# Side-chain swaps in a minibinder against adenosylhomocysteinase

The binder covers a largely helical surface of an Erwiniaceae adenosylhomocysteinase, where leucines, isoleucines, valines and aromatic rings alternate with polar side chains. The target sequence may represent just one domain of the enzyme. Every structure and every effect on binding described here comes from computation, with nothing measured.

Target: MSDEERIKKLEETVNRLNVETLVLREILGQQIALNNLNYKGKFDDVLEALAKEYAGRGLEEGSNREIHDTIRQYIKYQDPAVD

Starting binder: EEEEEEEEEEDEEEEEYLEKLAKFLEDQLEIVDAIQSIIKSLLKILSKSPDGSDVVVDLKKILKKNALTLKIIRILLKRGLKFIEKKLKKLKKK

Predicted structure:
Amino acid sequence: MSDEERIKKLEETVNRLNVETLVLREILGQQIALNNLNYKGKFDDVLEALAKEYAGRGLEEGSNREIHDTIRQYIKYQDPAVD
Amino acid sequence: EEEEEEEEEEDEEEEEYLEKLAKFLEDQLEIVDAIQSIIKSLLKILSKSPDGSDVVVDLKKILKKNALTLKIIRILLKRGLKFIEKKLKKLKKK
């Protein structure tokens, strides 16, 4: 197998994994939404605590900002305009 | 009497729903673990390749981004499972 063929196979594998990861994220988002409907937002309280935990570790360290921001994307029904 | 029957029936339906949801989240965790293992192996392969190709650099960036996304998904799945298991314990003690 040539180097060009190996790189192309790696590109195809990486692209497939990227799609699978995106699908998993979308499925998780739907489950979080259903859980919050069933428990009147109580799961959002857990997500809020988790987001604050990563903010307390320092948003400028490592990947904490991306983790924090991603968790907050799942807290959709706690977003009234404040301030 | 009728109010108690409705409440007991609702608890049984909630327990069944939560058990199915927990199993589904556990299955998702297995999928996340499998994908993370593949990403780790691919990153090892790419780290052994001579550095200098734009394609290799791009593939590493994509894989590292996917690894972080899966880490976040794992965190949320585990926390969701803890929440569900806590609710199930309360329902089974009633």

The binder has 94 residues and meets the target with two helices. Helix 1 touches target L24, I27, Q31, N38 and Y39, while helix 2 runs from target I7 past T21 and L28 to F43, also reaching the stretch from S63 to Y74. Swaps always name binder residues. Each mutant is compared with the parent, the best design up to that point.

## 1. L18K+L68M+L70M

With L18K+L68M+L70M in place, predicted binding is about the same as the parent's. Binder K18 still packs against target Y39 and adds a hydrogen bond to it, while binder E14 loses its own. In helix 2, M68 keeps target S63 and E66 but lets go of I67, and M70 reaches target L24 as well as T21. Gains and losses may cancel, and the parent is kept.

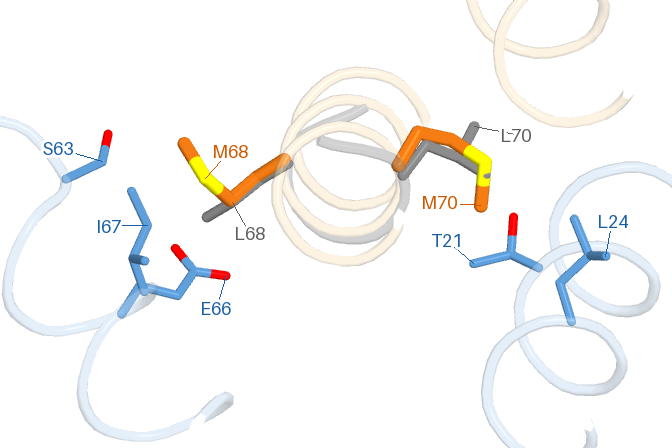
L68M and L70M near target T21, L24, S63, E66 and I67, with old side chains gray, new ones orange and target residues blue. Throughout, dashed lines are the polar contacts of just the one model drawn; the description keeps to bonds found in a majority of the models.

## 2. N66D

The N66D form is predicted to grip the target less tightly. Binder N66, in helix 2, lies against target N18. Aspartate has a similar shape but brings a charge and cannot donate a hydrogen bond. The mutant has no reliable pose to show whether that matters, and the swap is set aside.

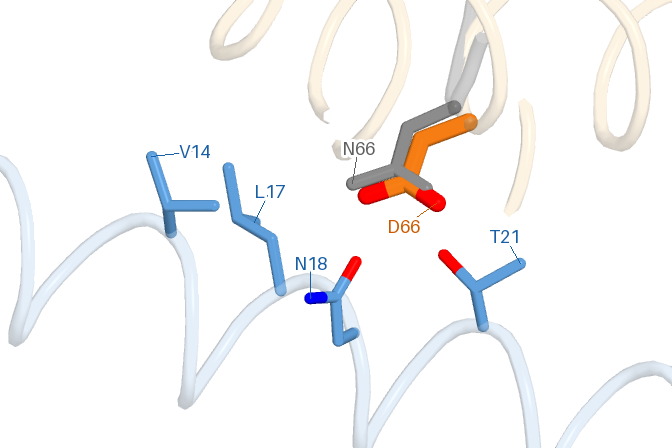
N66D with target V14, L17, N18 and T21.

## 3. L68M

L68M alone yields a binder computed to be roughly equivalent to the parent. Binder L68 rests on target S63, E66 and I67, a partly polar patch that may accept a flexible methionine as readily as leucine. The mutant's placement is uncertain, so this reading is tentative. Leucine stays.

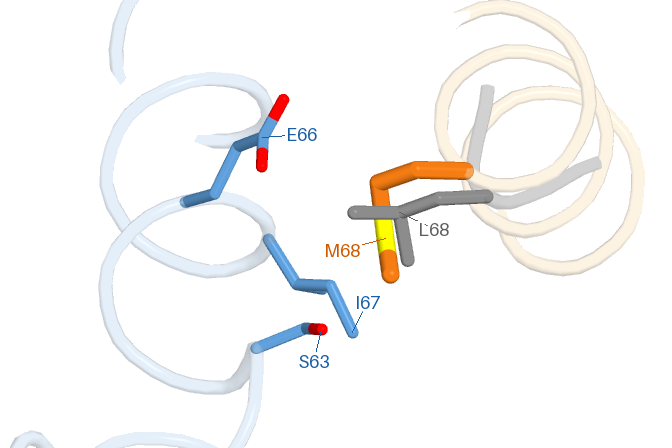
L68M beside target S63, E66 and I67.

## 4. L70F

The L70F variant's predicted grip is looser than before. Binder L70 packs against target T21 from helix 2. A rigid ring may fit there less easily than leucine or the methionine of mutant 1, although no dependable pose confirms a clash. The parent stands.

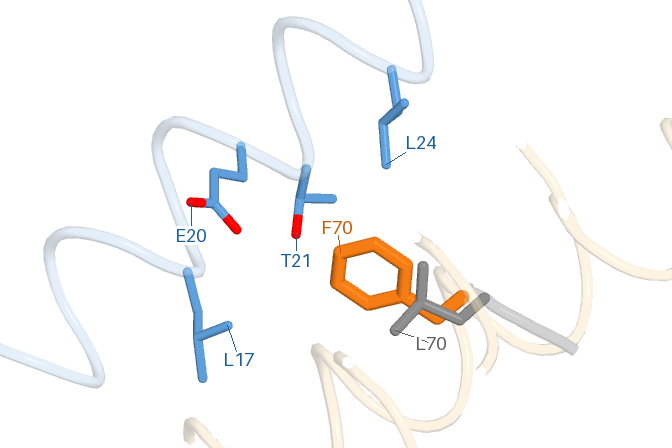
L70F among target L17, E20, T21 and L24.

## 5. L59G

L59G is predicted to be detrimental to binding and is discarded. Binder L59, in helix 2, covers target L10, E11 and V14. Glycine removes the side chain and makes the helix more flexible. Either could explain the loss, as the new contacts cannot be placed.

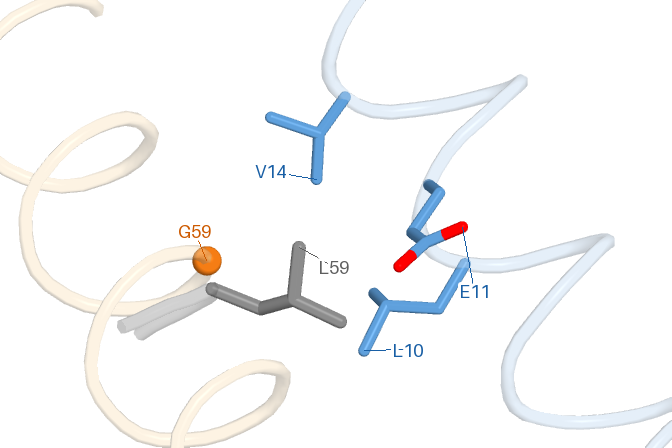
L59G facing target L10, E11 and V14.

## 6. Y17F+L59V+L70H

For Y17F+L59V+L70H, predicted binding is down. Phenylalanine lacks the hydroxyl of binder Y17, which hydrogen-bonds to target N38 from helix 1. Valine shortens the reach toward target L10, E11 and V14, and histidine offers a polar ring to target T21. With the pose unresolved, no single swap can be blamed, and none is kept.

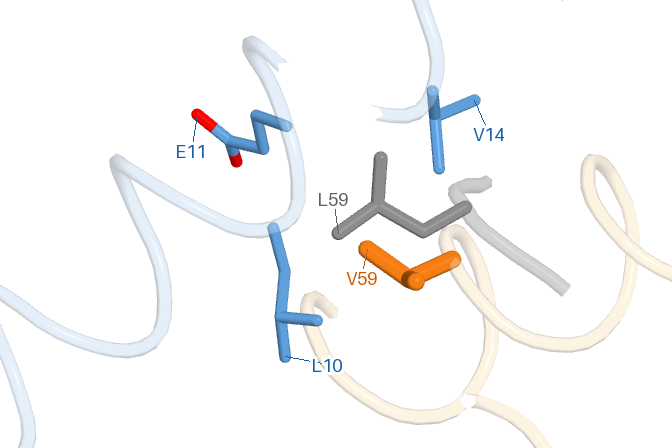
L59V with target L10, E11 and V14.

## 7. L59P

With L59P in place, modelled binding is weaker than the parent's. Proline gives up leucine's reach to target L10, E11 and V14 and tends to break helices. No trustworthy pose emerges, but the glycine and proline results together suggest that this spot needs a substantial, helix-compatible side chain. L59 is retained.

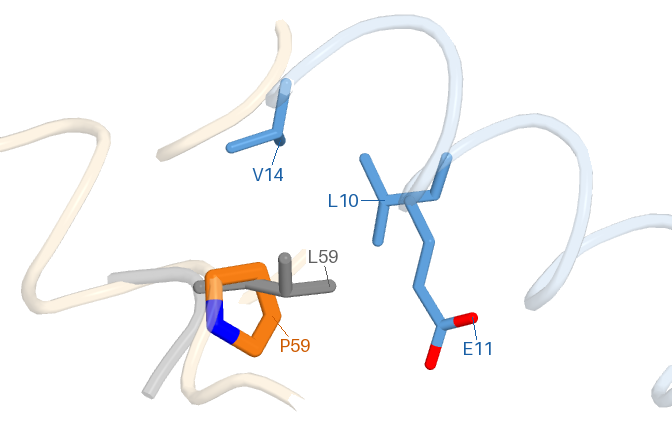
L59P opposite target L10, E11 and V14.

## 8. E14L+I31L+L63G

The E14L+I31L+L63G form is expected to hold the target less tightly. Leucine cannot reproduce the hydrogen bond from binder E14 to target Y39, I31L reshapes the side chain on target L24, and L63G removes one that covers target V14. The modelled complex is too uncertain to separate these effects. All are dropped.

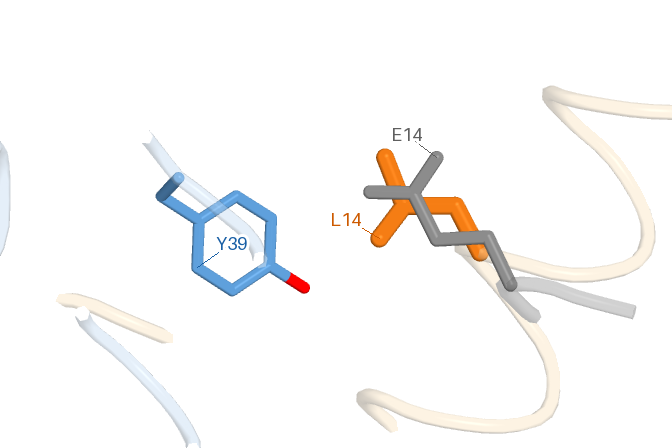
E14L next to target Y39.

## 9. L70H+I75V

L70H+I75V yields a looser binder in the prediction. Histidine again replaces the leucine on target T21, while valine trims binder I75, which packs against target L50 and Y54. Poorer hydrophobic packing at either site is plausible, but the mutant cannot be positioned with confidence. The parent is unchanged.

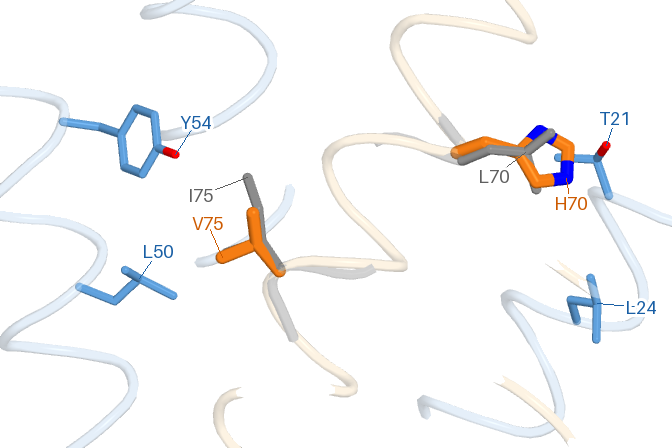
L70H and I75V laid onto the parent's pose, with target T21, L24, L50 and Y54.

## 10. G80L

The G80L variant's predicted grip is much tighter than before. Binder G80, in helix 2, only grazes target F43, whereas leucine packs against both F43 and I32. Binder Y17 also gains a hydrogen bond to target N35, and binder L21 packs against that same asparagine. Leucine probably fills an empty hydrophobic space, and it may also steady the helix. This mutant becomes the parent.

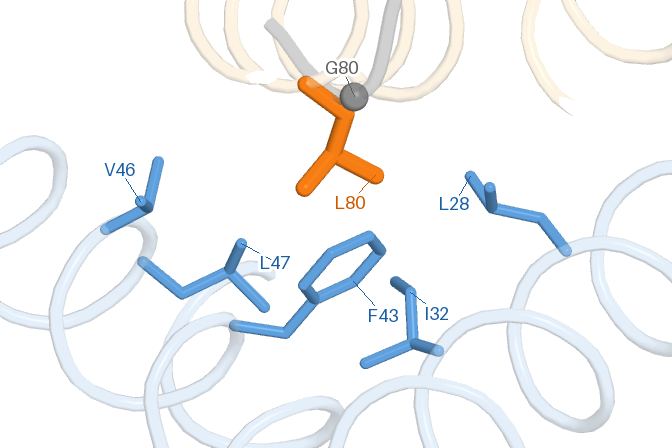
G80L amid target L28, I32, F43, V46 and L47.

## 11. F24L+L59H+I75L

F24L+L59H+I75L is predicted to be strongly detrimental and is not adopted. It removes the binder's ring from target I27 and Q31, puts a polar histidine by target L10, E11 and V14, and shifts the branching of the side chain on target L50, Y54 and I67. Without a credible pose, their shares in the loss remain unknown.

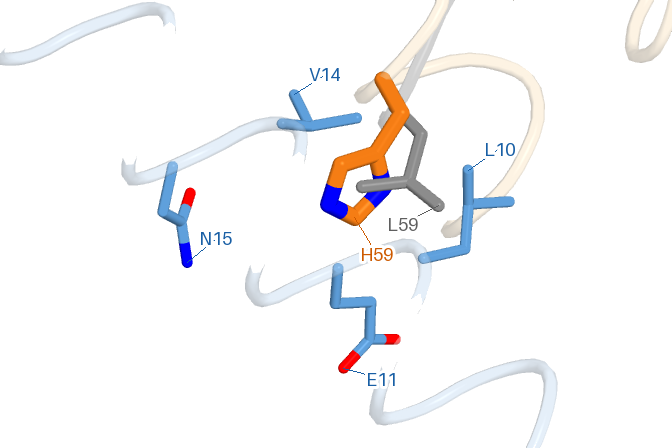
L59H near target L10, E11, V14 and N15.

## 12. I62V+F83A

For I62V+F83A, computed binding is sharply down. Binder V62 keeps isoleucine's contacts with target V14 and N18, though binder N66 loses a hydrogen bond to N18. Binder F83 packs on target F43 and V46, whereas alanine merely brushes V46. The missing ring is the likelier cause, but neither swap is tested alone. The G80L parent remains.

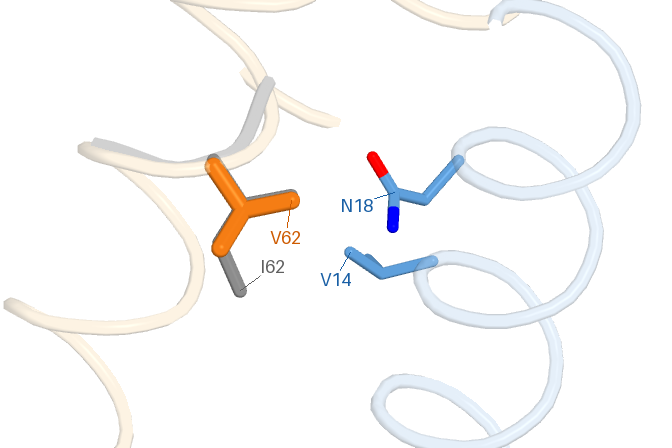
I62V against target V14 and N18.

## 13. N66D+R79A

With N66D+R79A in place, predicted binding is much stronger than the parent's. Binder D66 still packs on target N18 and T21, without asparagine's hydrogen bond to N18. Binder R79 gives up target V46, L50 and a salt bridge to E53, and the alanine settles against target F43. Binder L80 trades target I32 for N35, binder F83 gains target N35 and Y39, and binder Y17 and L21 lose N35.

Removing the long arginine may let this end of helix 2 seat better. However, N66D alone was unfavorable in an earlier parent and R79A is never isolated, so the gain belongs to the pair. Both are carried forward.

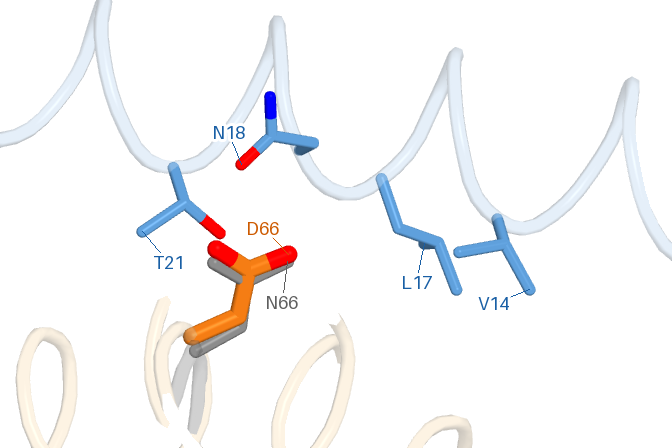
N66D beside target V14, L17, N18 and T21.

## 14. L21Q+Q28L+I62T

The L21Q+Q28L+I62T form is predicted to grip the target more tightly. In helix 1, binder L21 scarcely reaches target Q31, but glutamine hydrogen-bonds to it. Binder Q28 only skims target L24 and I27, while leucine packs on I27. In helix 2, T62 preserves the contacts with target V14 and N18. Matching amide to amide and hydrocarbon to hydrocarbon may explain the gain, though the swaps are only tested together. They form the new parent.

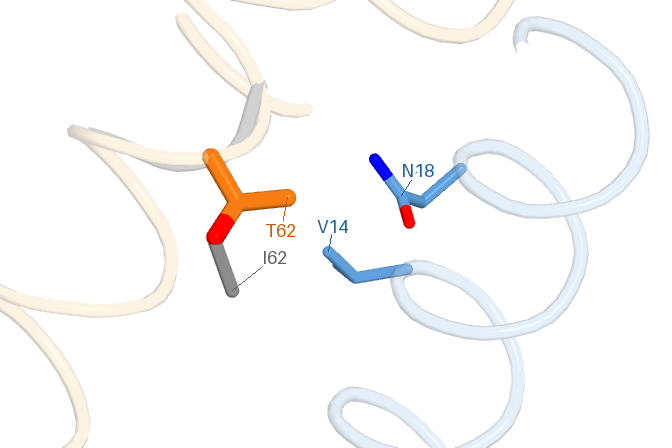
I62T with target V14 and N18.

## 15. L25K+L46F+I73F

L25K+L46F+I73F yields a far looser binder in the model. Binder L25 and L46 make only glancing contact with target Q31 and L10, respectively, while binder I73 sits against target L24, R25 and L28. A ring could crowd that site, or the other swaps could disturb the binder's own packing. No firm pose settles the question, and the swaps are dropped.

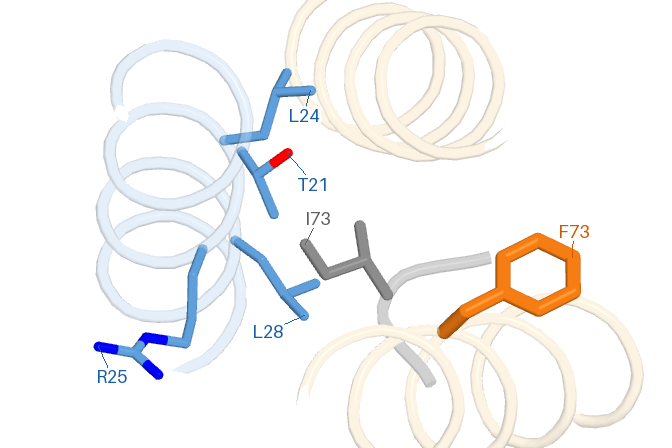
I73F laid onto the parent's pose, with target T21, L24, R25 and L28.

## 16. D66E+I73W+L76I

The D66E+I73W+L76I variant's predicted grip is much looser than before. In the parent, binder D66 now hydrogen-bonds to target N18; glutamate loses that bond and the contact with target T21. Binder W73 keeps isoleucine's partners, adds target T21 and hydrogen-bonds to target Y74, while binder I76 exchanges target L28 for L47.

Binder T62 loses target N18, and binder T69 and L70 both lose target T21. The bulky tryptophan may pry this stretch away, outweighing new helix 1 contacts with target N35 and Y39, but its effect is not isolated. The parent is kept.

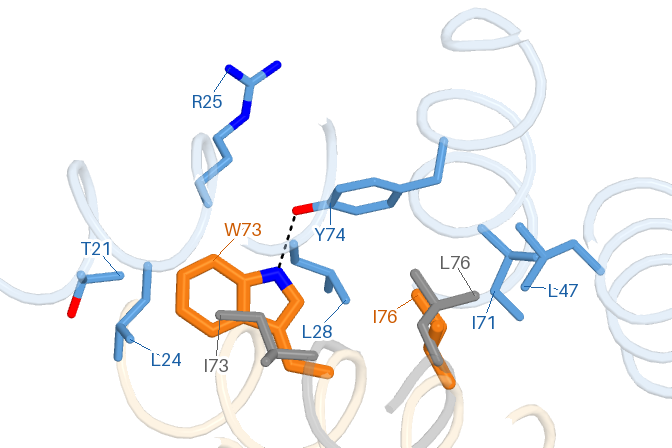
I73W and L76I among target T21, L24, R25, L28, L47, I71 and Y74.

## The best design and what the target favors

Mutant 14 is the best overall, carrying L21Q+Q28L+I62T+N66D+R79A+G80L. It is predicted to bind far more strongly than the starting binder, and its interface is modelled with confidence.

Final binder: EEEEEEEEEEDEEEEEYLEKQAKFLEDLLEIVDAIQSIIKSLLKILSKSPDGSDVVVDLKKTLKKDALTLKIIRILLKALLKFIEKKLKKLKKK

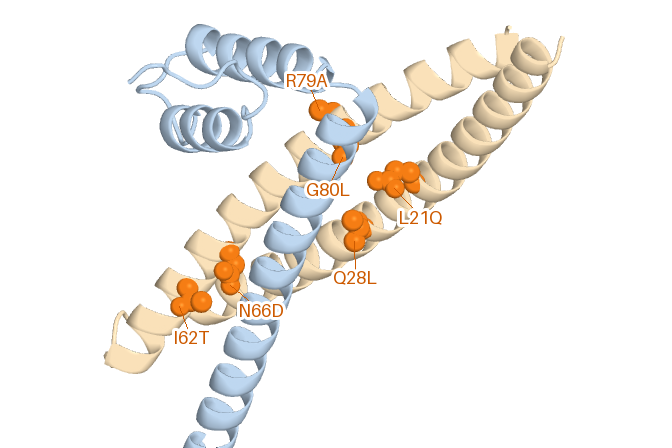
The whole final complex, with the target pale blue, the binder pale orange and side chains that differ from the start as orange spheres.

The predictions favor a largely aliphatic face on binder helix 2. The clearest single-swap evidence supports leucine at binder position 80 beside target F43, at 59 over target L10 and V14, and at 70 on target T21. Binder I73, I75 and L76 continue this face over target L28, L50 and Y74. Evidence from combined swaps favors a small residue at binder position 79 and a ring at 83, near target Y39 and F43.

Polar binder residues fit opposite the target's polar groups: E14 at target Y39, Y17 at target N38 and Q21 at target Q31. Binder D66 pairs with target N18, but is favored only in the company of R79A and G80L. On helix 1, binder F24 and L28 cover target I27, while binder position 68 appears to accept leucine or methionine.

The predictions argue against glycine or proline at binder position 59 and phenylalanine at 70. Less directly, they disfavor histidine at either site, aromatic bulk at 73 and removal of the ring at 83.